# Minibinder Design Review: 3'-Phosphatase, 5'-Polynucleotide Kinase

The target is 3'-phosphatase, 5'-polynucleotide kinase; the chain shown may be one domain of it.

Target sequence: MSKMLYIVRGLPGSGKSTLASALSLEGLYPHFENDMFWYDDDGNYNWDASKVTLAAKWCKDNVEDMMRMGYDRIVVSNTFTKEKYVQEYIDMAISHRYSYTVIVVENRHGSKSIHDVPDRVVDRMERQLKNCIKLK

Starting binder: MPKQFIKQMIYFLSKKVKPESEEDKKIIKESKKLFASLLKSKPLSEKDKKEIDKARVEVILEYIENGGKVSTKNLKKLLKFLKKAKKDLQ

Folding the sequences together gives this model.
């Protein structure tokens, strides 16, 4: 069985969480975001700027734990505004013998379309996704 | 069953399932409370883990396959195993 890590990138409001939820089959498979760190066990949101690095570490540690457990599909979704953070998950997937796919979600429906995501970046990510599929 | 699946199930019941009857609303509310208590409890037996996991998978698959609709029957089955697990932790 092939094992897959889906890495979903997108700005807030882009539909990123909707796609990630669908890819995880609404929680049949593990799904993590840095933002989940702020929710306590009672569901209260407790954001704290001083703990942003801890949230990122928490997300990575949980994804790696699921890889050690051998789940066939794992989904991580974040803004991933820097390629370095995507690469950290790619390196993790490779080290655990997971295939990976990077998906960029872009809001192109509204009049408030986001212009700060260059088309070249989107095109590069689409090609990267196609390359991951071929390597399977 | 990792705690993340419990958290995902609470979110799913809160934000994704749209109950139409008062009975289903009550079942969902009670199920969420029981899942939340399981996050704070000692580990479940392997049998209780398997039963809850099977029941939650059935609810999720029904949701996906039926355009977001979940039957009272499957909601009751999930609640039944949650209640059993809570009792077994006593």
């Amino acid at each position: 069985m092939s094992k897959m890590l889906y890495i979903v990138r997108g700005l807030p409001g882009s539909g990123k969480s909707t796609l990630a939820s669908a890819l995880s089959l609404e929680g049949l498979y593990p799904h993590f975001e840095n933002d989940m760190f702020w929710y306590d066990d009672d569901g209260n949101y407790n954001w704290d700027a001083s703990k942003v690095t801890l949230a990122a570490k928490w997300c990575k540690d949980n994804v790696e734990d699921m890889m050690r457990m051998g789940y066939d599909r794992i989904v991580v979704s974040n803004t991933f505004t820097k390629e370095k953070y995507v690469q950290e998950y790619i390196d993790m997937a490779i080290s655990h013998r997971y295939s990976y796919t990077v998906i960029v979600v872009e809001n192109r429906h509204g009049s408030k379309s986001i212009h700060d995501v260059p088309d070249r970046v989107v095109d590069r990510m689409e090609r990267q996704l196609k390359n991951c599929i071929k390597l399977k | 069953m990792p705690k993340q699946f419990i958290k995902q199930m609470i979110y799913f019941l809160s934000k994704k399932v749209k109950p139409e009857s008062e009975e289903d609303k009550k079942i969902i509310k009670e199920s969420k409370k029981l899942f939340a208590s399981l996050l704070k409890s000692k580990p479940l037996s392997e049998k209780d883990k398997k039963e809850i996991d099977k029941a939650r998978v059935e609810v999720i698959l029904e949701y996906i396959e039926n355009g977001g609709k979940v039957s009272t029957k499957n909601l009751k089955k999930l609640l039944k195993f949650l209640k059993k697990a809570k009792k077994d932790l006593q």

All structures here are computed models, and each effect on binding is likewise a structure model's estimate of the interface, with no experiment behind it.

## L61W

Leu61 sits on the binder's helix 3, where it packed against the target's Leu28. This variant replaced it with Trp, a larger, aromatic side chain.

Bottom line on L61W: improved binding, by prediction. It became the parent. Trp61 kept the contact with the target's Leu28, and binder Lys3 gained a salt bridge to the target's Asp41, while binder Leu39 lost its packing on that same Asp41. The likely reason is the broader nonpolar surface Trp offers to Leu28.

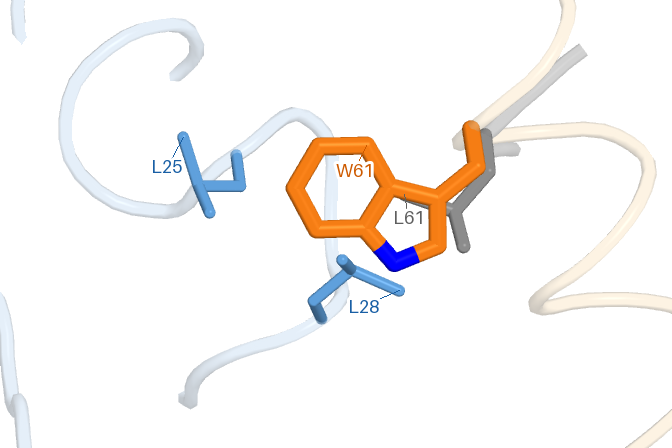
Close-up of L61W, with the old side chain in gray, the new one in orange and the target's Leu25 and Leu28 in blue. Only one of the repeated predictions is pictured each time, with dashes for its possible hydrogen bonds; a bond that most other predictions lack is treated as absent in the text.

## F5M/Q8Y

Two helix 1 residues changed together. Phe5 packed on the target's Tyr29, Pro30 and Tyr71. In this parent, Gln8 touched the target's Gly27, Pro30 and His31, and its side chain hydrogen-bonded to the backbone of Tyr29 and His31.

F5M/Q8Y — predicted call: far worse. The parent stayed. Neither new side chain was placed confidently, so no replacement contacts can be read. The pair probably gave up both the aromatic packing of Phe5 and the polar contacts of Gln8, but the variant cannot divide the blame.

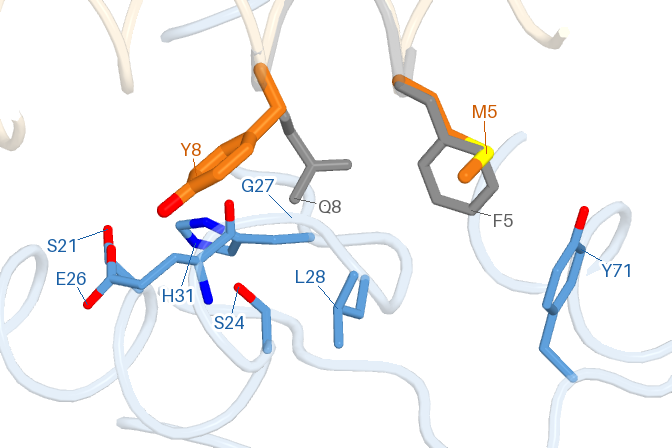
Close-up of F5M and Q8Y laid onto the parent's pose, with the target's Ser21, Ser24, Glu26, Gly27, Leu28, His31 and Tyr71.

## Q8K/L39K

Gln8, with the packing and backbone hydrogen bonds just described, was replaced by Lys. So was Leu39 on helix 2, which only grazed the target's Asp41.

Consider Q8K/L39K, which was predicted to worsen binding by a large margin. The parent was kept. Neither Lys settled into a trustworthy position. A Lys near Asp41 might look attractive on charge alone, but any such benefit did not rescue the pair. Loss of the Gln8 contacts is a plausible cause, though the two effects remain unseparated.

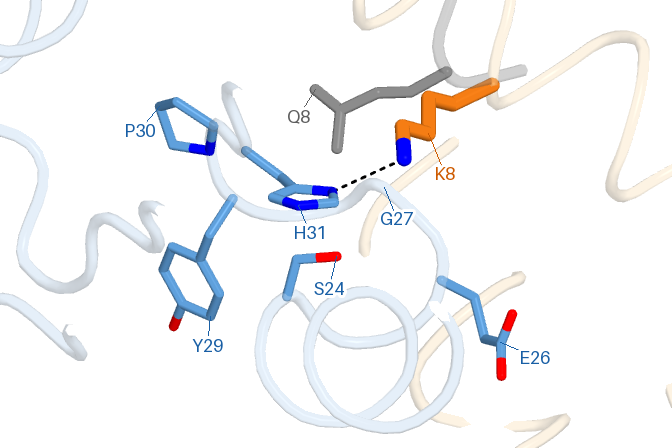
Close-up of Q8K, with the target's Ser24, Glu26, Gly27, Tyr29, Pro30 and His31.

## I60P

Ile60 lies on helix 3 and packed on the target's Glu26 and Leu28. The substitution put Pro there.

I60P within the binding region of the binder was predicted to disfavor binding to the target strongly, so the parent was unchanged. Pro60 still packed on Glu26 and Leu28, and binder Pro2 and Leu39 even gained contacts with the target's Met66 and Asp41. The contacts therefore do not explain the drop. One possible reason is that proline fits poorly within a helix.

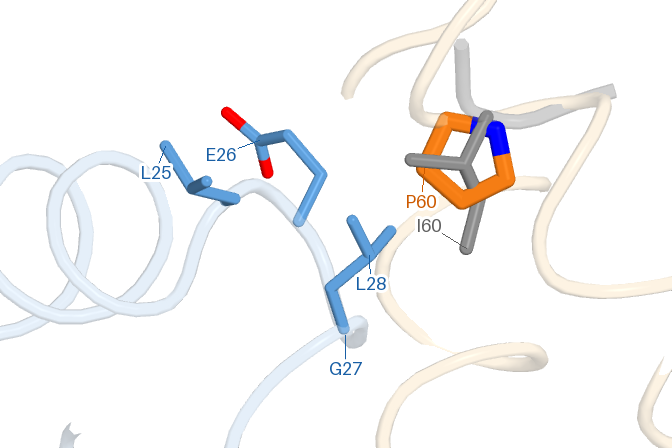
Close-up of I60P, with the target's Leu25, Glu26, Gly27 and Leu28.

## F5S

Here Phe5 changed alone, from a large aromatic residue to small, polar Ser. Phe5 had been packing on the target's Tyr29, Pro30 and Tyr71.

Annotation for F5S: affinity-reducing, by a wide predicted margin. The parent stood. Ser5 had no reliable placement against the target. Ser is probably too small and too polar to replace an aromatic ring beside two tyrosines and a proline.

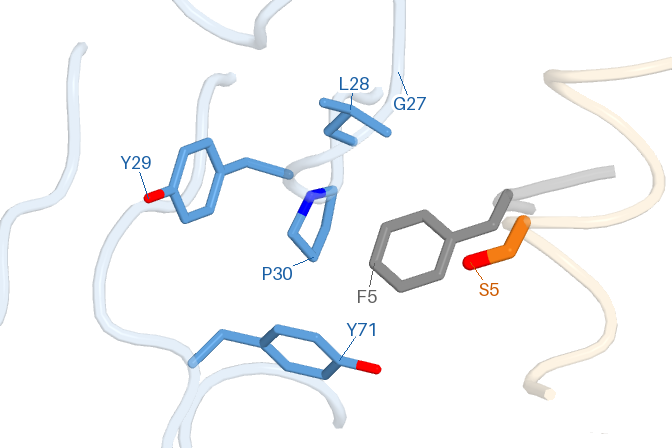
Close-up of F5S, with the target's Gly27, Leu28, Tyr29, Pro30 and Tyr71.

## R56Q

Arg56, on helix 3, used its side chain to hydrogen-bond to the backbone of the target's Gly27. Gln is also polar, but shorter and uncharged.

Bottom line on R56Q: much poorer binding, as modelled. The parent carried on. The position of Gln56 was too uncertain to show whether any hydrogen bond survived. The shorter side chain may not have reached Gly27 as Arg did.

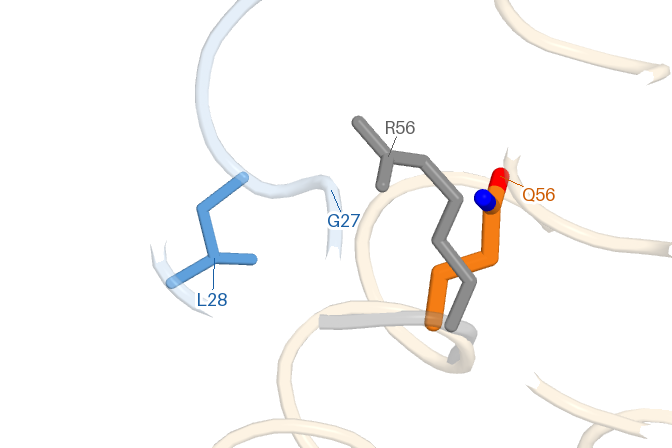
Close-up of R56Q laid onto the parent's pose, with the target's Gly27 and Leu28.

## Q8M/R56M

This variant placed Met at two polar positions. Gln8 contributed packing on the target's Gly27, Pro30 and His31 and hydrogen bonds to the backbone of Tyr29 and His31; Arg56 contributed its hydrogen bond to the backbone of Gly27.

Q8M/R56M — predicted call: far worse. The parent was retained. Neither Met was confidently positioned. Met's side chain cannot replace these hydrogen bonds, which is the likely problem, but the result belongs to the pair.

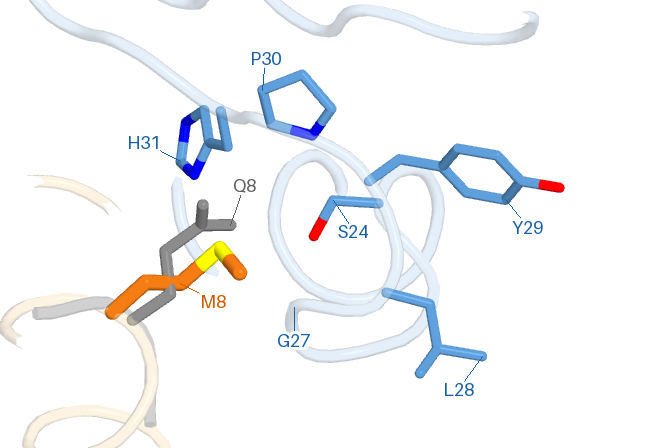
Close-up of Q8M laid onto the parent's pose, with the target's Ser24, Gly27, Leu28, Tyr29, Pro30 and His31.

## Q8A

Now Gln8 changed alone. Ala removed most of the side chain that had packed on the target's Gly27, Pro30 and His31 and bonded to the backbone of Tyr29 and His31.

Consider Q8A, which was predicted to worsen binding, plainly but not drastically. The parent remained. Ala8 kept only a marginal contact with Gly27. In this pose, the likely cost was losing Gln's reach and polar group.

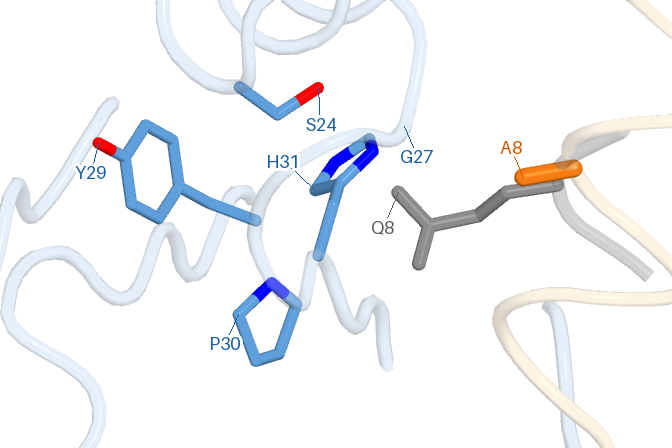
Close-up of Q8A, with the target's Ser24, Gly27, Tyr29, Pro30 and His31.

## I60M

Ile60 packed on the target's Glu26 and Leu28 from helix 3. Met is also nonpolar, but longer and unbranched.

I60M within the binding region of the binder was predicted to disfavor binding to the target, again by a large margin. The parent did not change. Met60 was not placed with confidence, so its contacts offer no explanation. Hydrophobicity alone was evidently not enough here; the shape of Ile may matter.

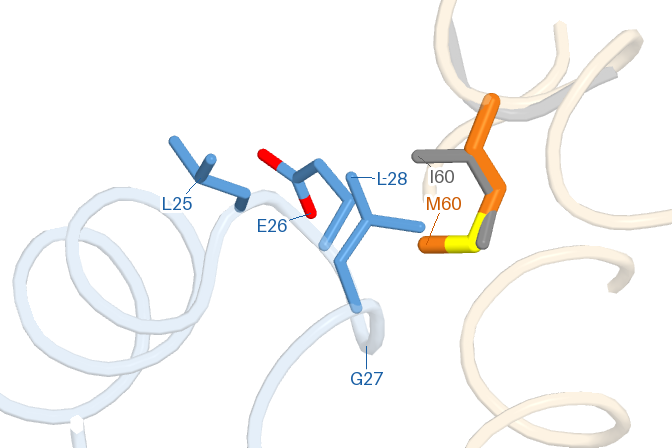
Close-up of I60M laid onto the parent's pose, with the target's Leu25, Glu26, Gly27 and Leu28.

## W61K

Trp61, the substitution carried forward earlier, packed on the target's Leu28. This variant exchanged it for Lys.

Annotation for W61K: affinity-reducing, with a large predicted loss. Trp61 stayed in the parent. Lys61 made no lasting contact with the target. Elsewhere, Lys3 lost its salt bridge to Asp41, and Gln8 lost its packing on Pro30 and its hydrogen bond to the backbone of Tyr29; Pro2 gained packing on Met66. A charged side chain probably suits nonpolar Leu28 badly.

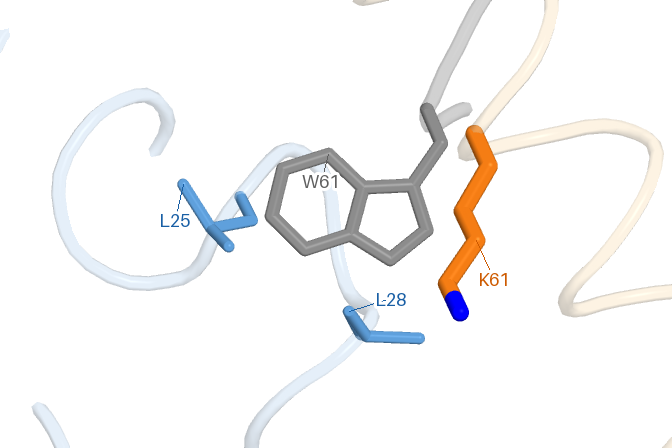
Close-up of W61K, with the target's Leu25 and Leu28.

## Q8P/S31I

Gln8 still held its packing on the target's Gly27, Pro30 and His31 and its hydrogen bonds to the backbone of Tyr29 and His31. Pro replaced it, while Ile replaced Ser31, a helix 2 residue without a steady target contact.

Bottom line on Q8P/S31I: improved binding, as predicted for the pair. It became the new parent. The binder shifted on the target, and Pro8 now packed on Phe32 and Met36. Gln4 gained packing on Asn62 and a hydrogen bond to Asp65, and Pro2 reached Met69. In exchange, Lys3 lost its salt bridge to Asp41, Gln4 its hydrogen bond to the backbone of His31, and Phe5 its packing on Tyr29. Nonpolar Pro8 plausibly suits its new neighbors, but Ile31 still touched nothing steadily, and its share is unknown.

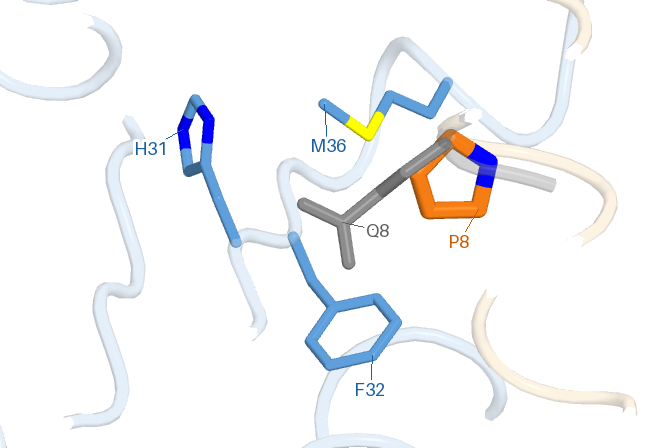
Close-up of Q8P with the old binder laid onto the new pose, showing the target's His31, Phe32 and Met36.

## K33S

Lys33, on helix 2, made only a glancing contact with the target's Asp41. Ser shortened it and removed its charge.

K33S — predicted call: no real difference. The parent was kept. Ser33 made the same slight contact with Asp41, suggesting that the Lys charge contributed little here.

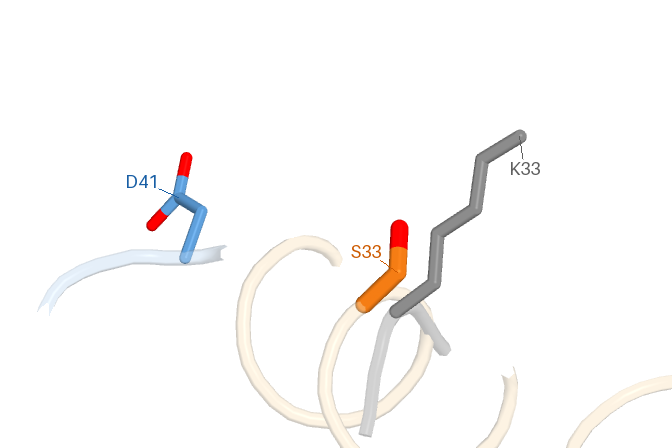
Close-up of K33S, with the target's Asp41.

## I60P in the shifted pose

The Ile-to-Pro change was repeated in the new parent, where Ile60 still packed on the target's Glu26 and Leu28.

Consider I60P, which was again predicted to worsen binding greatly. The parent kept Ile60. As before, Pro60 retained both contacts, so they do not account for the loss. Strain within the helix remains a possible explanation.

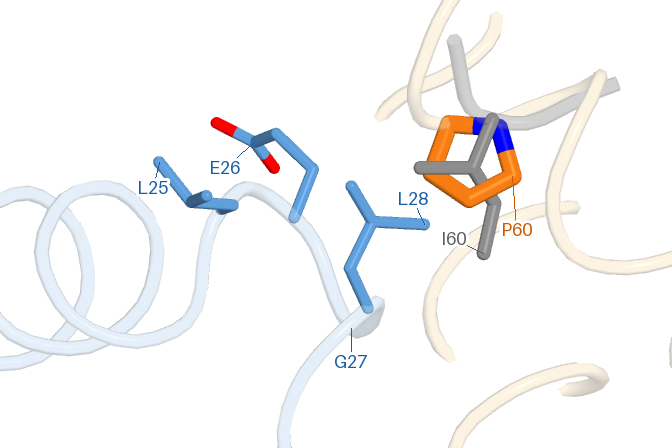
Close-up of I60P in the shifted pose, with the target's Leu25, Glu26, Gly27 and Leu28.

## K15R

Lys15, on helix 1, packed on the target's Tyr39. Arg preserved the positive charge.

K15R within the binding region of the binder was predicted to have an essentially neutral influence on binding to the target. The parent stayed. Arg15 kept the packing and added a hydrogen bond to Tyr39, yet that extra contact brought no clear gain.

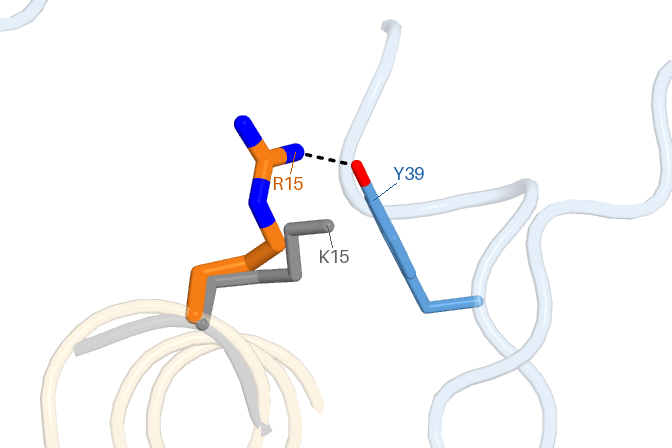
Close-up of K15R, with the target's Tyr39.

## K15E

The same Lys15, packed on the target's Tyr39, was replaced by Glu, reversing the charge.

Annotation for K15E: affinity-enhancing, by prediction. It became the parent. Glu15 hydrogen-bonded to Tyr39, while Lys7 gained packing on Phe37 and Ile10 gained packing on Tyr39 and Gly43. Since Arg15 also formed a hydrogen bond without a clear benefit, that bond alone is a weak explanation; the added contacts nearby may have helped.

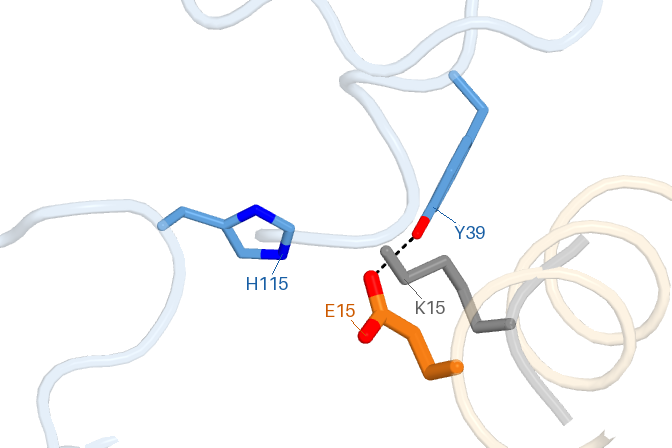
Close-up of K15E, with the target's Tyr39 and His115.

## Q4F/E65K

Gln4, on helix 1, packed on the target's Phe32, Asn62, Asp65 and Met66 and hydrogen-bonded to Asp65. Phe replaced it. On helix 3, Glu65, which had no steady target contact, became Lys.

Bottom line on Q4F/E65K: much poorer binding, as modelled. The parent was unchanged. Neither new residue had a dependable position. Phe cannot replace the side-chain hydrogen bond to Asp65, a likely cost, though E65K may also have contributed.

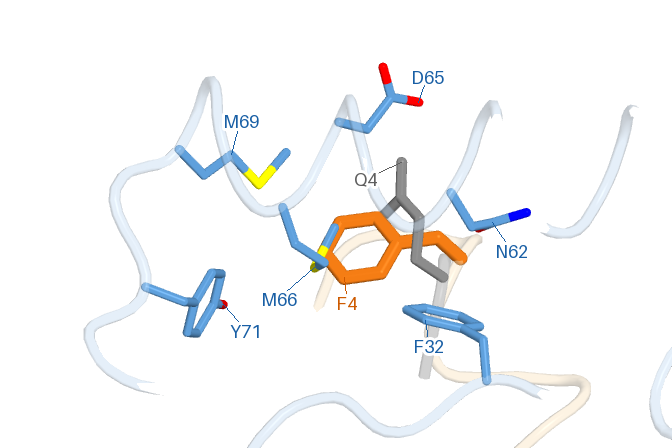
Close-up of Q4F, with the target's Phe32, Asn62, Asp65, Met66, Met69 and Tyr71.

## Y63S

Tyr63, on helix 3, packed on the target's Glu26. Ser removed the aromatic ring.

Y63S — predicted call: far worse. The parent retained Tyr63. Ser63 had no steady target contact. Lys7 lost its hydrogen bond to the backbone of Phe37, and Gln4 and Phe5 lost packing on Asp65 and Met66. New contacts, including a Tyr11 hydrogen bond to Glu33, did not compensate. Ser was probably too small to replace Tyr's packing.

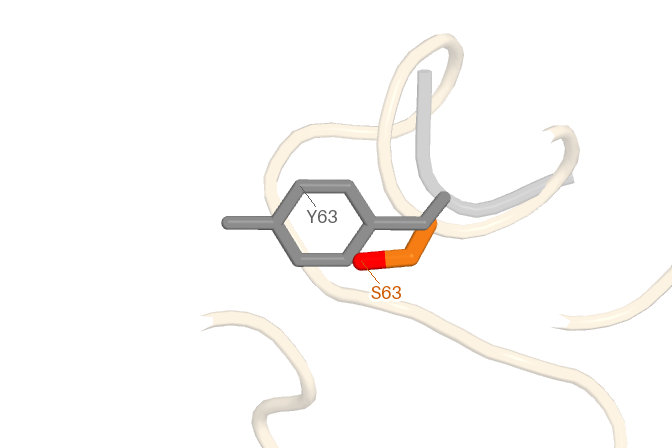
Close-up of Y63S with the old binder laid onto the new pose, where no target residue lies close enough to be drawn.

## K33E

Lys33 now brushed the target's Asp41 and Asp42 from helix 2. Glu reversed its charge.

Consider K33E, which was predicted to leave binding about the same. The parent carried on. Glu33 made only a slight contact with Asp42. The position is probably too peripheral for even a charge reversal to matter much.

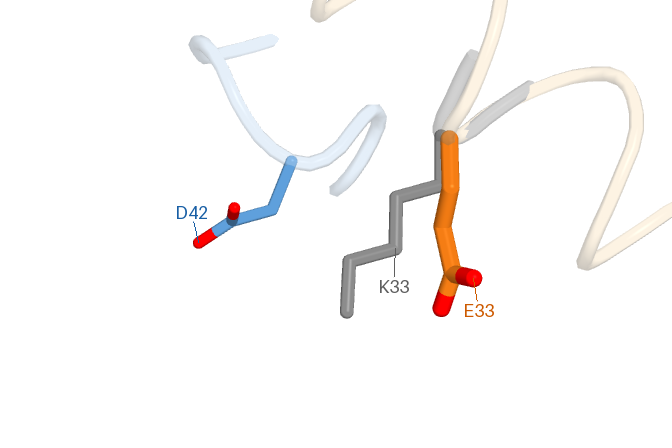
Close-up of K33E, with the target's Asp42.

## K7E

Lys7, on helix 1, packed on the target's Met36, Phe37 and Trp58, and its side chain hydrogen-bonded to the backbone of Phe37 and Tyr39. Glu is shorter and oppositely charged.

K7E within the binding region of the binder was predicted to disfavor binding to the target strongly. The parent was kept. Glu7 could not be placed reliably. Losing Lys's length and positively charged end probably cost the backbone hydrogen bonds.

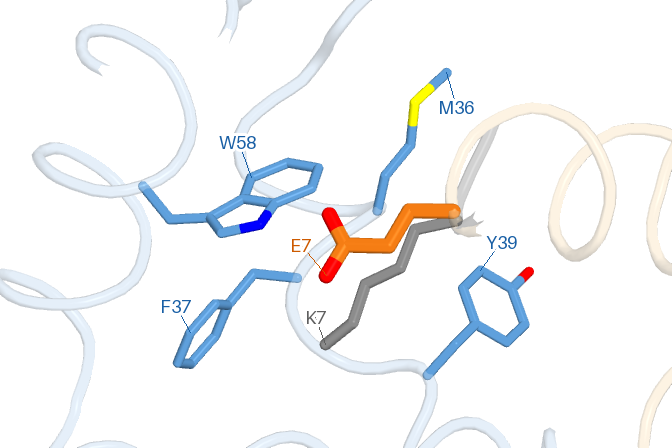
Close-up of K7E laid onto the parent's pose, with the target's Met36, Phe37, Tyr39 and Trp58.

## The resulting design

The overall best was the K15E variant, which combined L61W, Q8P, S31I and K15E. It was predicted to bind far better than the starting design.

Final binder: MPKQFIKPMIYFLSEKVKPESEEDKKIIKEIKKLFASLLKSKPLSEKDKKEIDKARVEVIWEYIENGGKVSTKNLKKLLKFLKKAKKDLQ

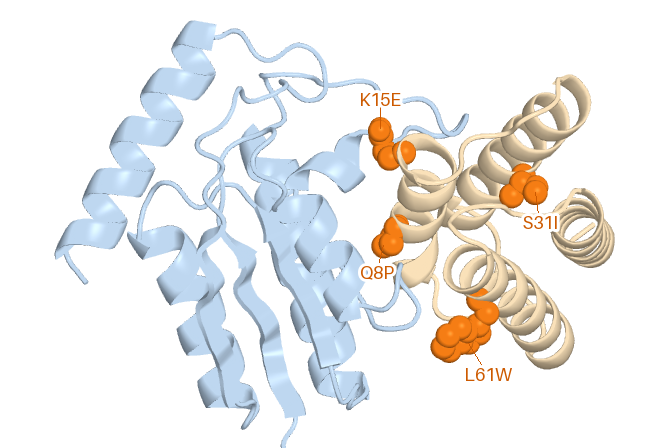
The whole final complex, with the target in pale blue, the binder in pale orange and the side chains that differ from the start as orange spheres.

## What this target wants from a binder

The predictions favor a nonpolar helix 3 face against the target's Leu28 and Glu26. Trp was the best residue tried at 61, and Lys did badly. Ile60 should stay: both Pro and Met were costly. Tyr63 is worth keeping for its bulk, and Arg56 for its hydrogen bond to the backbone of Gly27.

On helix 1, position 5 favors an aromatic side chain beside Pro30, Met66 and Tyr71. Lys7 combines packing with backbone hydrogen bonds, and Glu was a poor substitute. Gln4 suits the mixed surface around Asp65, though the evidence against Phe there came with a second substitution. Position 8 depends on the pose: Gln outperformed Ala in the original one, while Pro accompanied the better, shifted one, with S31I's share unresolved. At 15, Glu was favored over Lys, and Arg brought no clear gain.

Position 33 tolerated Ser and Glu, so it offers freedom for other design needs. The main things to avoid are small or charged replacements at the buried contacts, proline at 60, and the assumption that one added hydrogen bond, or an unchanged set of contacts, guarantees a better prediction.